The binder covered a largely helical surface of a DUF892 family protein from a Chloroflexota bacterium, where aliphatic side chains lay among acidic and basic ones beside a short loop. The binder was a nanobody, numbered here sequentially along its chain. All structures and binding effects described below were computed and, however plausible, have not been measured.

Target sequence: MGTKTDASKLIRDLGRVLPLLARDAMAAAMAAGTLPGPEGVAMAPQLRAVAAEETRDVESVAARIASLGGSPSLGLEALEAPRTRRASLKWLAKMQRESIDALVEAIPADADDAEGEATEHLLEHLISRKRDTVEILERAGR

Starting nanobody: QVQLQESGGGLVQPGGSLRLSCAASGTFSISDLVGWYRQAPGKERELVASIFGDGRTTYAESVEGRFTISRDNVKNTLYLQMNSLKPEDTAMYYCRDFKGRSWGQGTQVTVSS

Structure prediction before any mutation:
């Protein structure tokens, strides 16, 4: 069932994912600076760490697009942090979940070569970390 | 190492329903992330639905609300309940175990009036 990797398809799929990863990183950074109340302020270091990790995710996916011969491009829709700690945490978790869905869709279906395996390993790593982040955000927002 | 076998495909009228099954064999349980893909003639294989071990699911926009993915960890079986079938759903359906790096051989679903 294996076929050679279609670089054009991978570039398109990664291109759909890239802005979502950037959105997640920036939203976490905004939340780190804006979460209200003592519980929200106490979460700032963890959200800052998430933002830093996810900024590296942007770098990794952009590098993968470039290595496949594509030109990474990125546009972000406007972000507006919710007013309360609970709403902000739900907002972050929702974005993480949307990104997980997009990452799963981007996993190469017929990727038996080195290019496909490298892309699959990257995406699975990102999915695993984002699932951990969702668990933390949901637990904190209860 | 894990061998997957799809079943449940067939010919059905628009609006009808089918339930696909995917059974894993051997001593290995199906992995944490599993899913259904489909491929229509001349098109790329596309993800239809996926499910994690904790029950979280994803669906392609084209099937959301009509298809339901589920898993039975005791039977090592993955299911896809397909309702309100449309001619556009006509395709070969494959199950995939992501960590086991395995695919089934496929089961044909044909929706025609």
């Amino acid at each position: 069932m294996g076929t050679k990797t279609d670089a054009s398809k991978l570039i398109r799929d990664l291109g759909r994912v890239l802005p979502l990863l950037a959105r997640d990183a920036m939203a976490a950074a905004m939340a780190a600076g804006t979460l209200p109340g003592p519980e929200g302020v106490a979460m700032a270091p963890q959200l800052r760490a998430v933002a830093a990790e996810e900024t590296r995710d942007v770098e990794s996916v952009a590098a993968r697009i470039a290595s496949l011969g594509g030109s990474p491009s990125l546009g972000l829709e406007a972000l507006e942090a919710p007013r309360t700690r609970r709403a902000s945490l739900k907002w972050l978790a929702k974005m993480q979940r949307e990104s997980i869905d997009a990452l799963v869709e981007a996993i190469p279906a017929d990727a038996d070569d080195a290019e496909g395996e490298a892309t699959e390993h990257l995406l699975e790593h990102l999915i695993s970390r984002k699932r951990d982040t969702v668990e933390i955000l949901e637990r904190a927002g209860r | 190492q894990v061998q997957l076998q799809e079943s449940g495909g067939g010919l059905v009228q628009p609006g009808g329903s089918l339930r696909l099954s995917c059974a894993a064999s051997g001593t290995f349980s199906i992995s944490d992330l599993v899913g259904w893909y489909r491929q229509a003639p001349g098109k790329e294989r596309e993800l239809v639905a996926s499910i994690f071990g904790d029950g979280r699911t994803t669906y392609a926009e084209s099937v959301e609300g009509r298809f339901t993915i589920s898993r039975d960890n005791v039977k090592n079986t993955l299911y896809l309940q397909m309702n309100s079938l449309k001619p556009e759903d006509t395709a070969m359906y494959y199950c995939r175990d992501f960590k086991g790096r395995s695919w089934g051989q496929g089961t044909q679903v044909t929706v025609s009036s």

The starting design served as the first lead, and each variant was built from and compared with the lead at the time. All replacements were in the binder.

Variant F52W behaved in the predictions as a severely compromised binder. In CDR2, F52 had rested against target residues I100, I127 and R131, whereas the tryptophan variant could not be placed on the target reliably. The larger indole may have been a poor fit for the space.

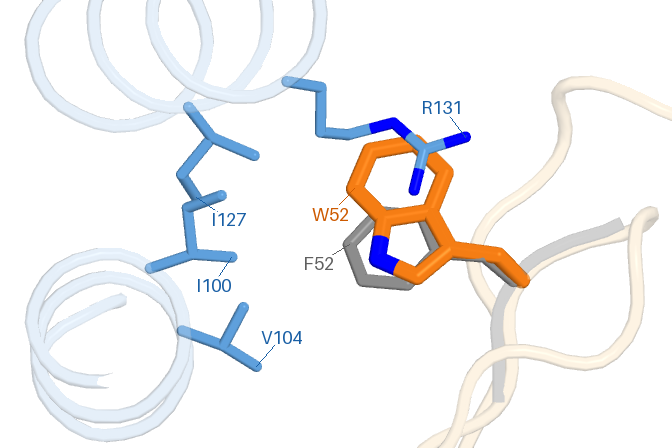
F52W laid onto the earlier design's pose near target I100, V104, I127 and R131, with the old side chain gray, the new one orange and target residues blue. In every panel, a dashed line is a polar contact in that particular model; the text goes by what most predictions agree on, which may be fewer bonds.

R56D, when compared with the current lead, produced tighter predicted binding. This CDR2 arginine had paired with target D101 but also lay against the like-charged R97. Aspartate instead formed salt bridges with target R97 and R131, so repulsion probably gave way to attraction. Although binder D32 lost its own bridge to R131, the variant became the lead.

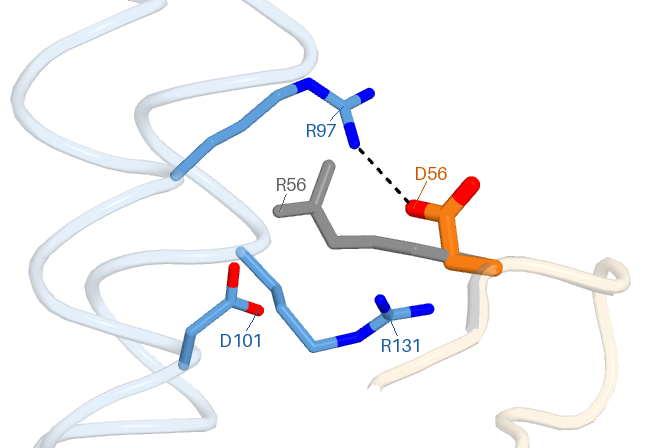
R56D with target R97, D101 and R131.

Relative to the current lead, the CDR3 pair R96I and R101Y was predicted to bind far worse. Binder R96 had hydrogen-bonded to the backbone of target P108 and paired with E120, while R101 had bonded to the A111 backbone and paired with E117 and E120. The variant had no dependable pose. Removing positive charge beside these glutamates was a likely cause, though the two replacements could not be judged separately.

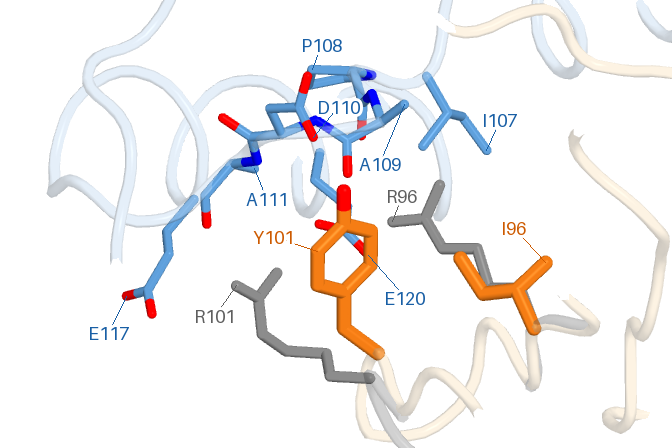
R96I and R101Y laid onto the earlier design's pose near target I107, P108, A109, D110, A111, E117 and E120.

With D32T, the modelled association with the target deteriorated sharply. D32, in CDR1, no longer had a stable target contact in the lead, yet the threonine variant lacked a well-defined binding position. The contacts did not explain this result.

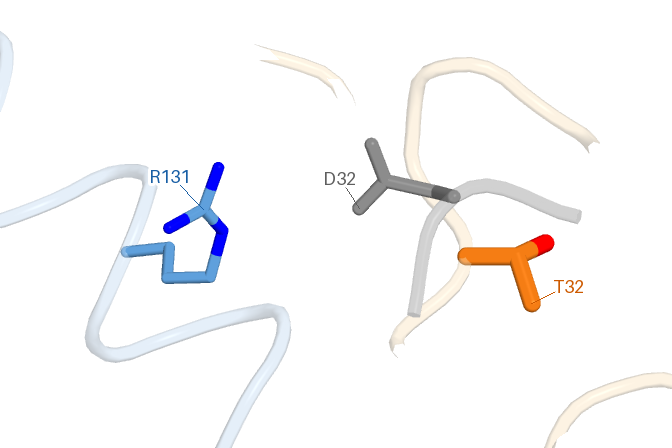
D32T laid onto the earlier design's pose near target R131.

Under F98T, the predicted affinity fell steeply. The CDR3 phenylalanine had lain against target I107, and no trustworthy complex emerged with threonine. A small polar side chain presumably could not cover the isoleucine as the ring had.

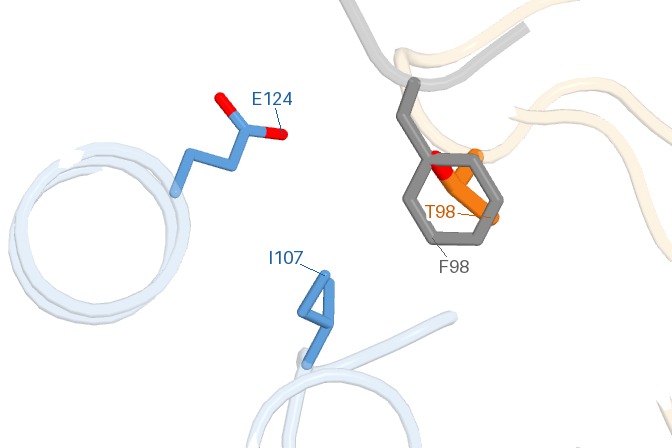
F98T with target I107 and E124.

In the comparison of T58V plus F98Y with the current lead, the predicted advantage went to the variant. In CDR2, valine kept the threonine's contact with target D101 and added one with V104, plausibly because a methyl group suits that hydrophobic neighbor better than a hydroxyl. Y98 preserved the ring contact with target I107. Neither replacement was tested alone, and both were carried forward in the new lead.

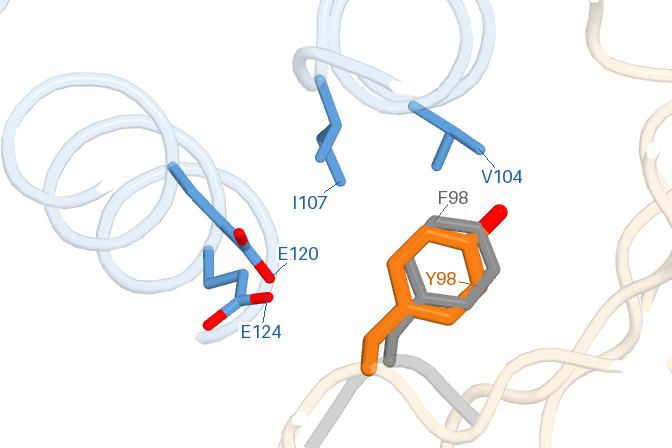
F98Y with target V104, I107, E120 and E124.

Variant F52W, now built on this lead, behaved as a weaker binder in the model. F52 had contacted target I100, V104, I127 and R131, but tryptophan retained only I127 and R131. Despite its size, the indole reached less of the hydrophobic patch, again suggesting a mismatch in shape.

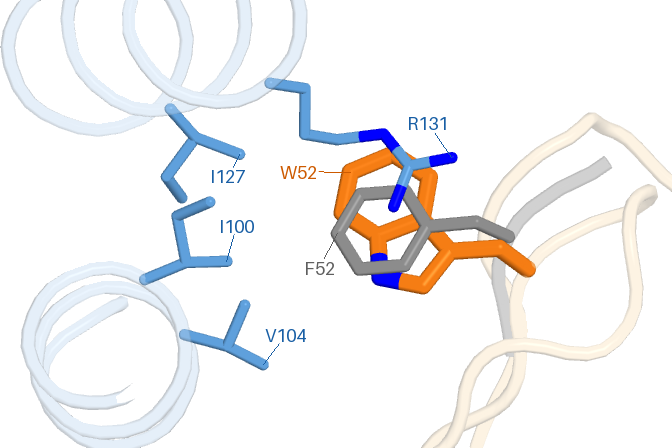
F52W with target I100, V104, I127 and R131.

D56E, set beside the current lead, gave equivalent predicted binding. The longer glutamate kept the salt bridge to target R97 but not the one to R131. A negative charge near R97 therefore appeared to be the more important feature. The lead retained D56.

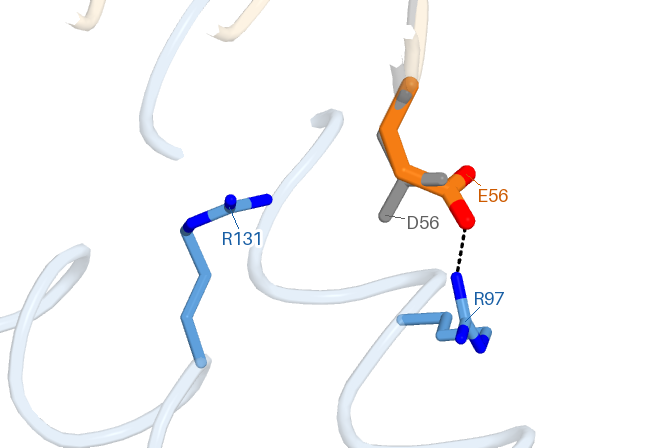
D56E with target R97 and R131.

Relative to the current lead, F52I was expected to bind much worse. Isoleucine touched only target R131, giving up the phenylalanine's contacts with I100, V104 and I127, and binder D54 also lost its salt bridge to R131. Hydrophobicity alone seemed insufficient without the reach and flat face of the ring.

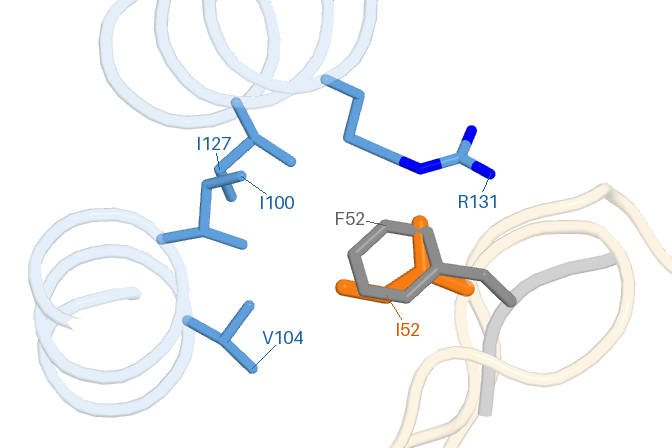
F52I with target I100, V104, I127 and R131.

With D54N, the computed association seemed to hold. The salt bridge from this CDR2 aspartate to target R131 became a hydrogen bond from the similarly sized amide, suggesting that a full charge was dispensable here. D54 stayed in the lead.

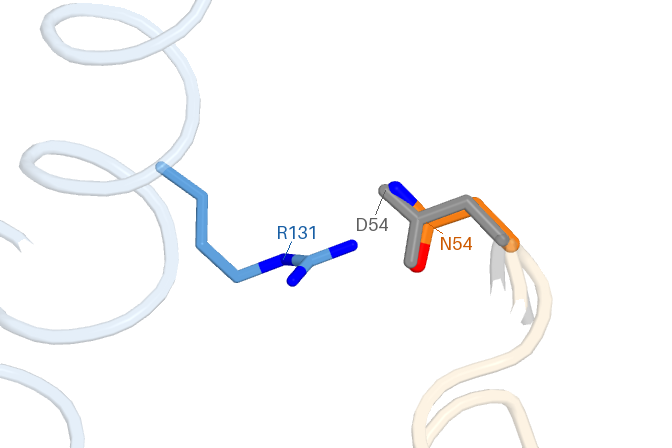
D54N with target R131.

Under D54S, the modelled affinity moved downward. Serine only grazed target R131, where aspartate had formed a salt bridge. It was probably too short to engage the guanidinium group as aspartate and asparagine had.

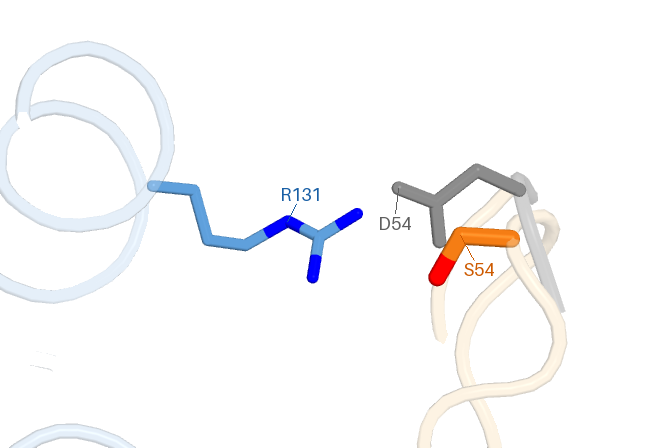
D54S with target R131.

When V34L plus D56R was weighed against the current lead, the predictions favored the lead by a wide margin. Neither valine nor leucine at CDR1 position 34 made lasting contact with the target. Arginine at 56 gained a salt bridge to target E138, but gave up those to R97 and R131 and again put positive charge beside R97. This agreed with the earlier result for R56D, although an indirect effect of V34L could not be excluded.

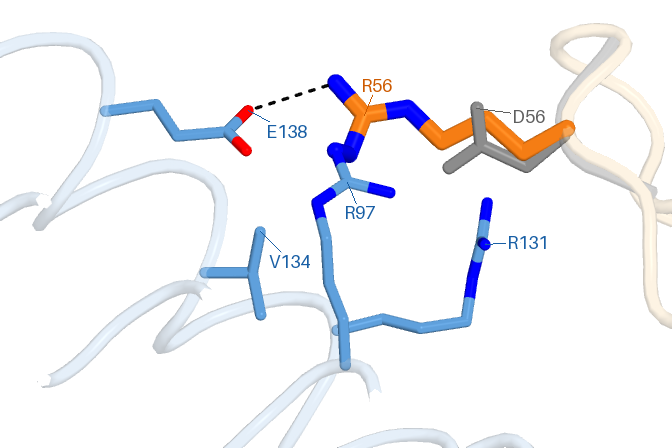
D56R with target R97, R131, V134 and E138.

Variant D54W was predicted to be a greatly impaired binder. It removed the carboxylate that had paired with target R131, and its placement on the target was uncertain. Since neutral asparagine had been tolerated, bulk and the lack of a hydrogen-bond acceptor were likelier causes than the lost charge.

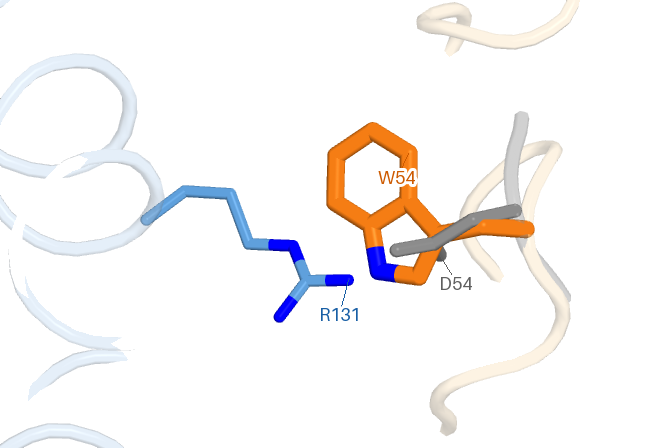
D54W with target R131.

L33Y, measured against the current lead in the predictions, produced much looser binding. The CDR1 leucine had only brushed target V104 and I107, and the tyrosine variant settled into no convincing pose. Its hydroxyl may have been hard to accommodate against this nonpolar surface.

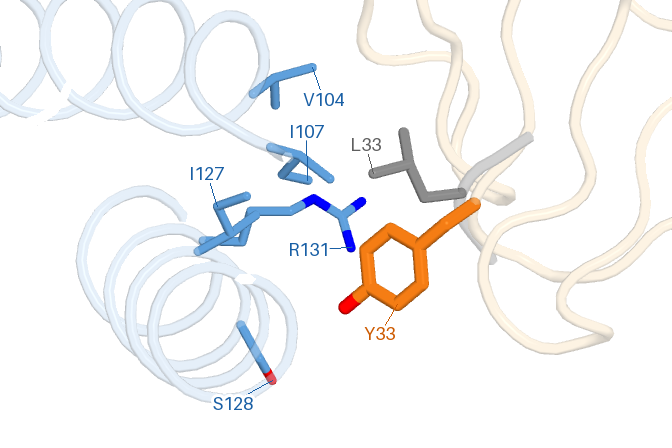
L33Y with target V104, I107, I127, S128 and R131.

Relative to the current lead, V58Y was predicted to bind far less well. Tyrosine still contacted target D101 and gained a hydrogen bond to E105, while binder R45 gained a salt bridge to target D110. However, the valine's contact with target V104 disappeared. The new polar interactions apparently did not compensate for a poorer hydrophobic fit, though the contacts only partly explained so large a decline.

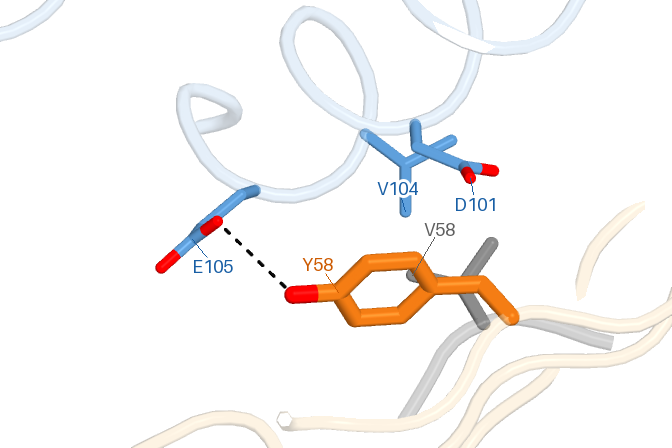
V58Y with target D101, V104 and E105.

With L33F, the predicted association improved. Where leucine had made only glancing contact with target V104 and I107, phenylalanine sat against both and extended to I127. The ring probably filled space that leucine had left open, and the contrast with L33Y pointed to the hydroxyl as that variant's liability. This design became the lead.

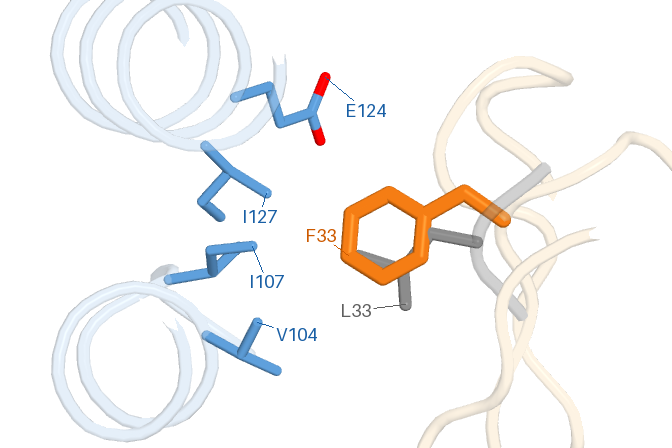
L33F with target V104, I107, E124 and I127.

Under F52V plus R101M, the computed affinity dropped greatly. In the lead, F52 lay against target I127 and R131, while binder R101 formed salt bridges with E120 and E124 and a hydrogen bond with H121. The variant could not be positioned with confidence. Loss of the ring, loss of the charge, or both could have been responsible.

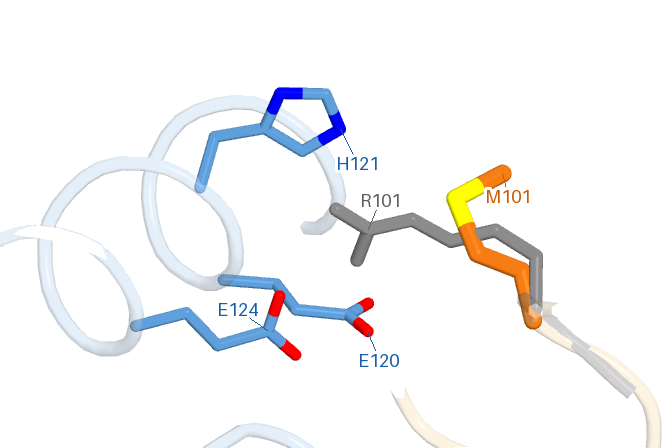
R101M laid onto the earlier design's pose near target E120, H121 and E124.

Between F52N and the current lead, the predicted advantage lay heavily with the lead. Asparagine replaced the ring that had covered target I127 and R131, and no reliable binding arrangement was found. A short polar side chain was presumably unable to supply that packing.

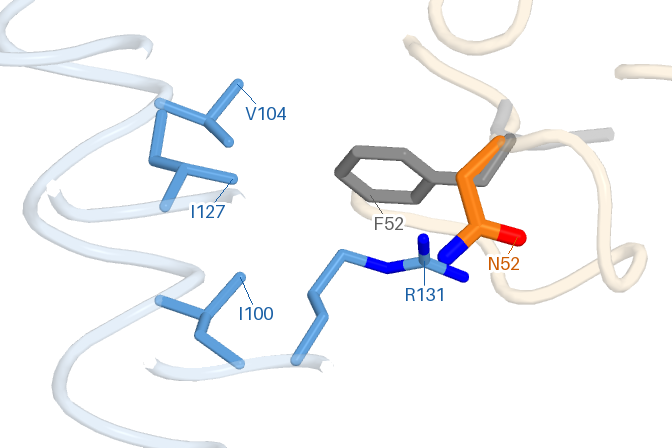
F52N laid onto the earlier design's pose near target I100, V104, I127 and R131.

The best design overall combined L33F, R56D, T58V and F98Y. It was predicted to bind far better than the starting nanobody, and its interface was modelled with confidence.

Final nanobody: QVQLQESGGGLVQPGGSLRLSCAASGTFSISDFVGWYRQAPGKERELVASIFGDGDTVYAESVEGRFTISRDNVKNTLYLQMNSLKPEDTAMYYCRDYKGRSWGQGTQVTVSS

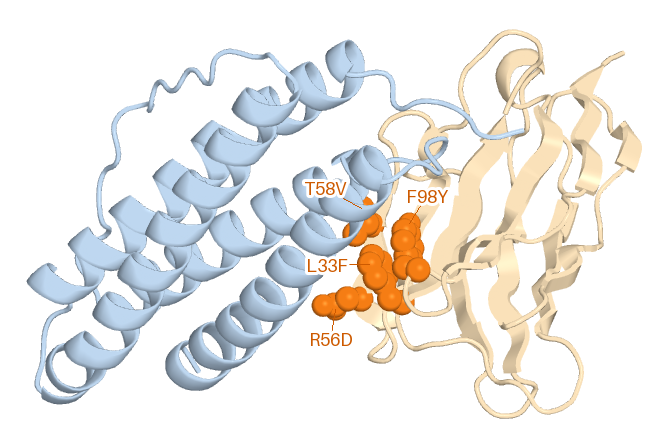
The whole final complex, with the target pale blue, the binder pale orange and side chains that differ from the start as orange spheres.

Overall, the predictions favored close nonpolar packing on target V104, I107 and I127, supplied by phenylalanine at binder positions 33 and 52, valine at 58 and an aromatic ring at 98. Framework residues completed the footprint without being varied, with L47 on target V104 and E105, and Y37, R45 and W103 on A109.

Around this patch, the predictions favored complementary polar groups: aspartate or glutamate at binder position 56 facing target R97, and aspartate or asparagine at 54 facing R131. They also supported keeping binder R96 and R101 near target E120 and E124, although these arginines were replaced only in double variants, and keeping D32 despite its lack of a stable contact. The choices to avoid, according to the predictions, were positive charge at 56, tyrosine at 33 or 58, serine or tryptophan at 54, threonine at 32 or 98, and larger or nonaromatic substitutes for F52.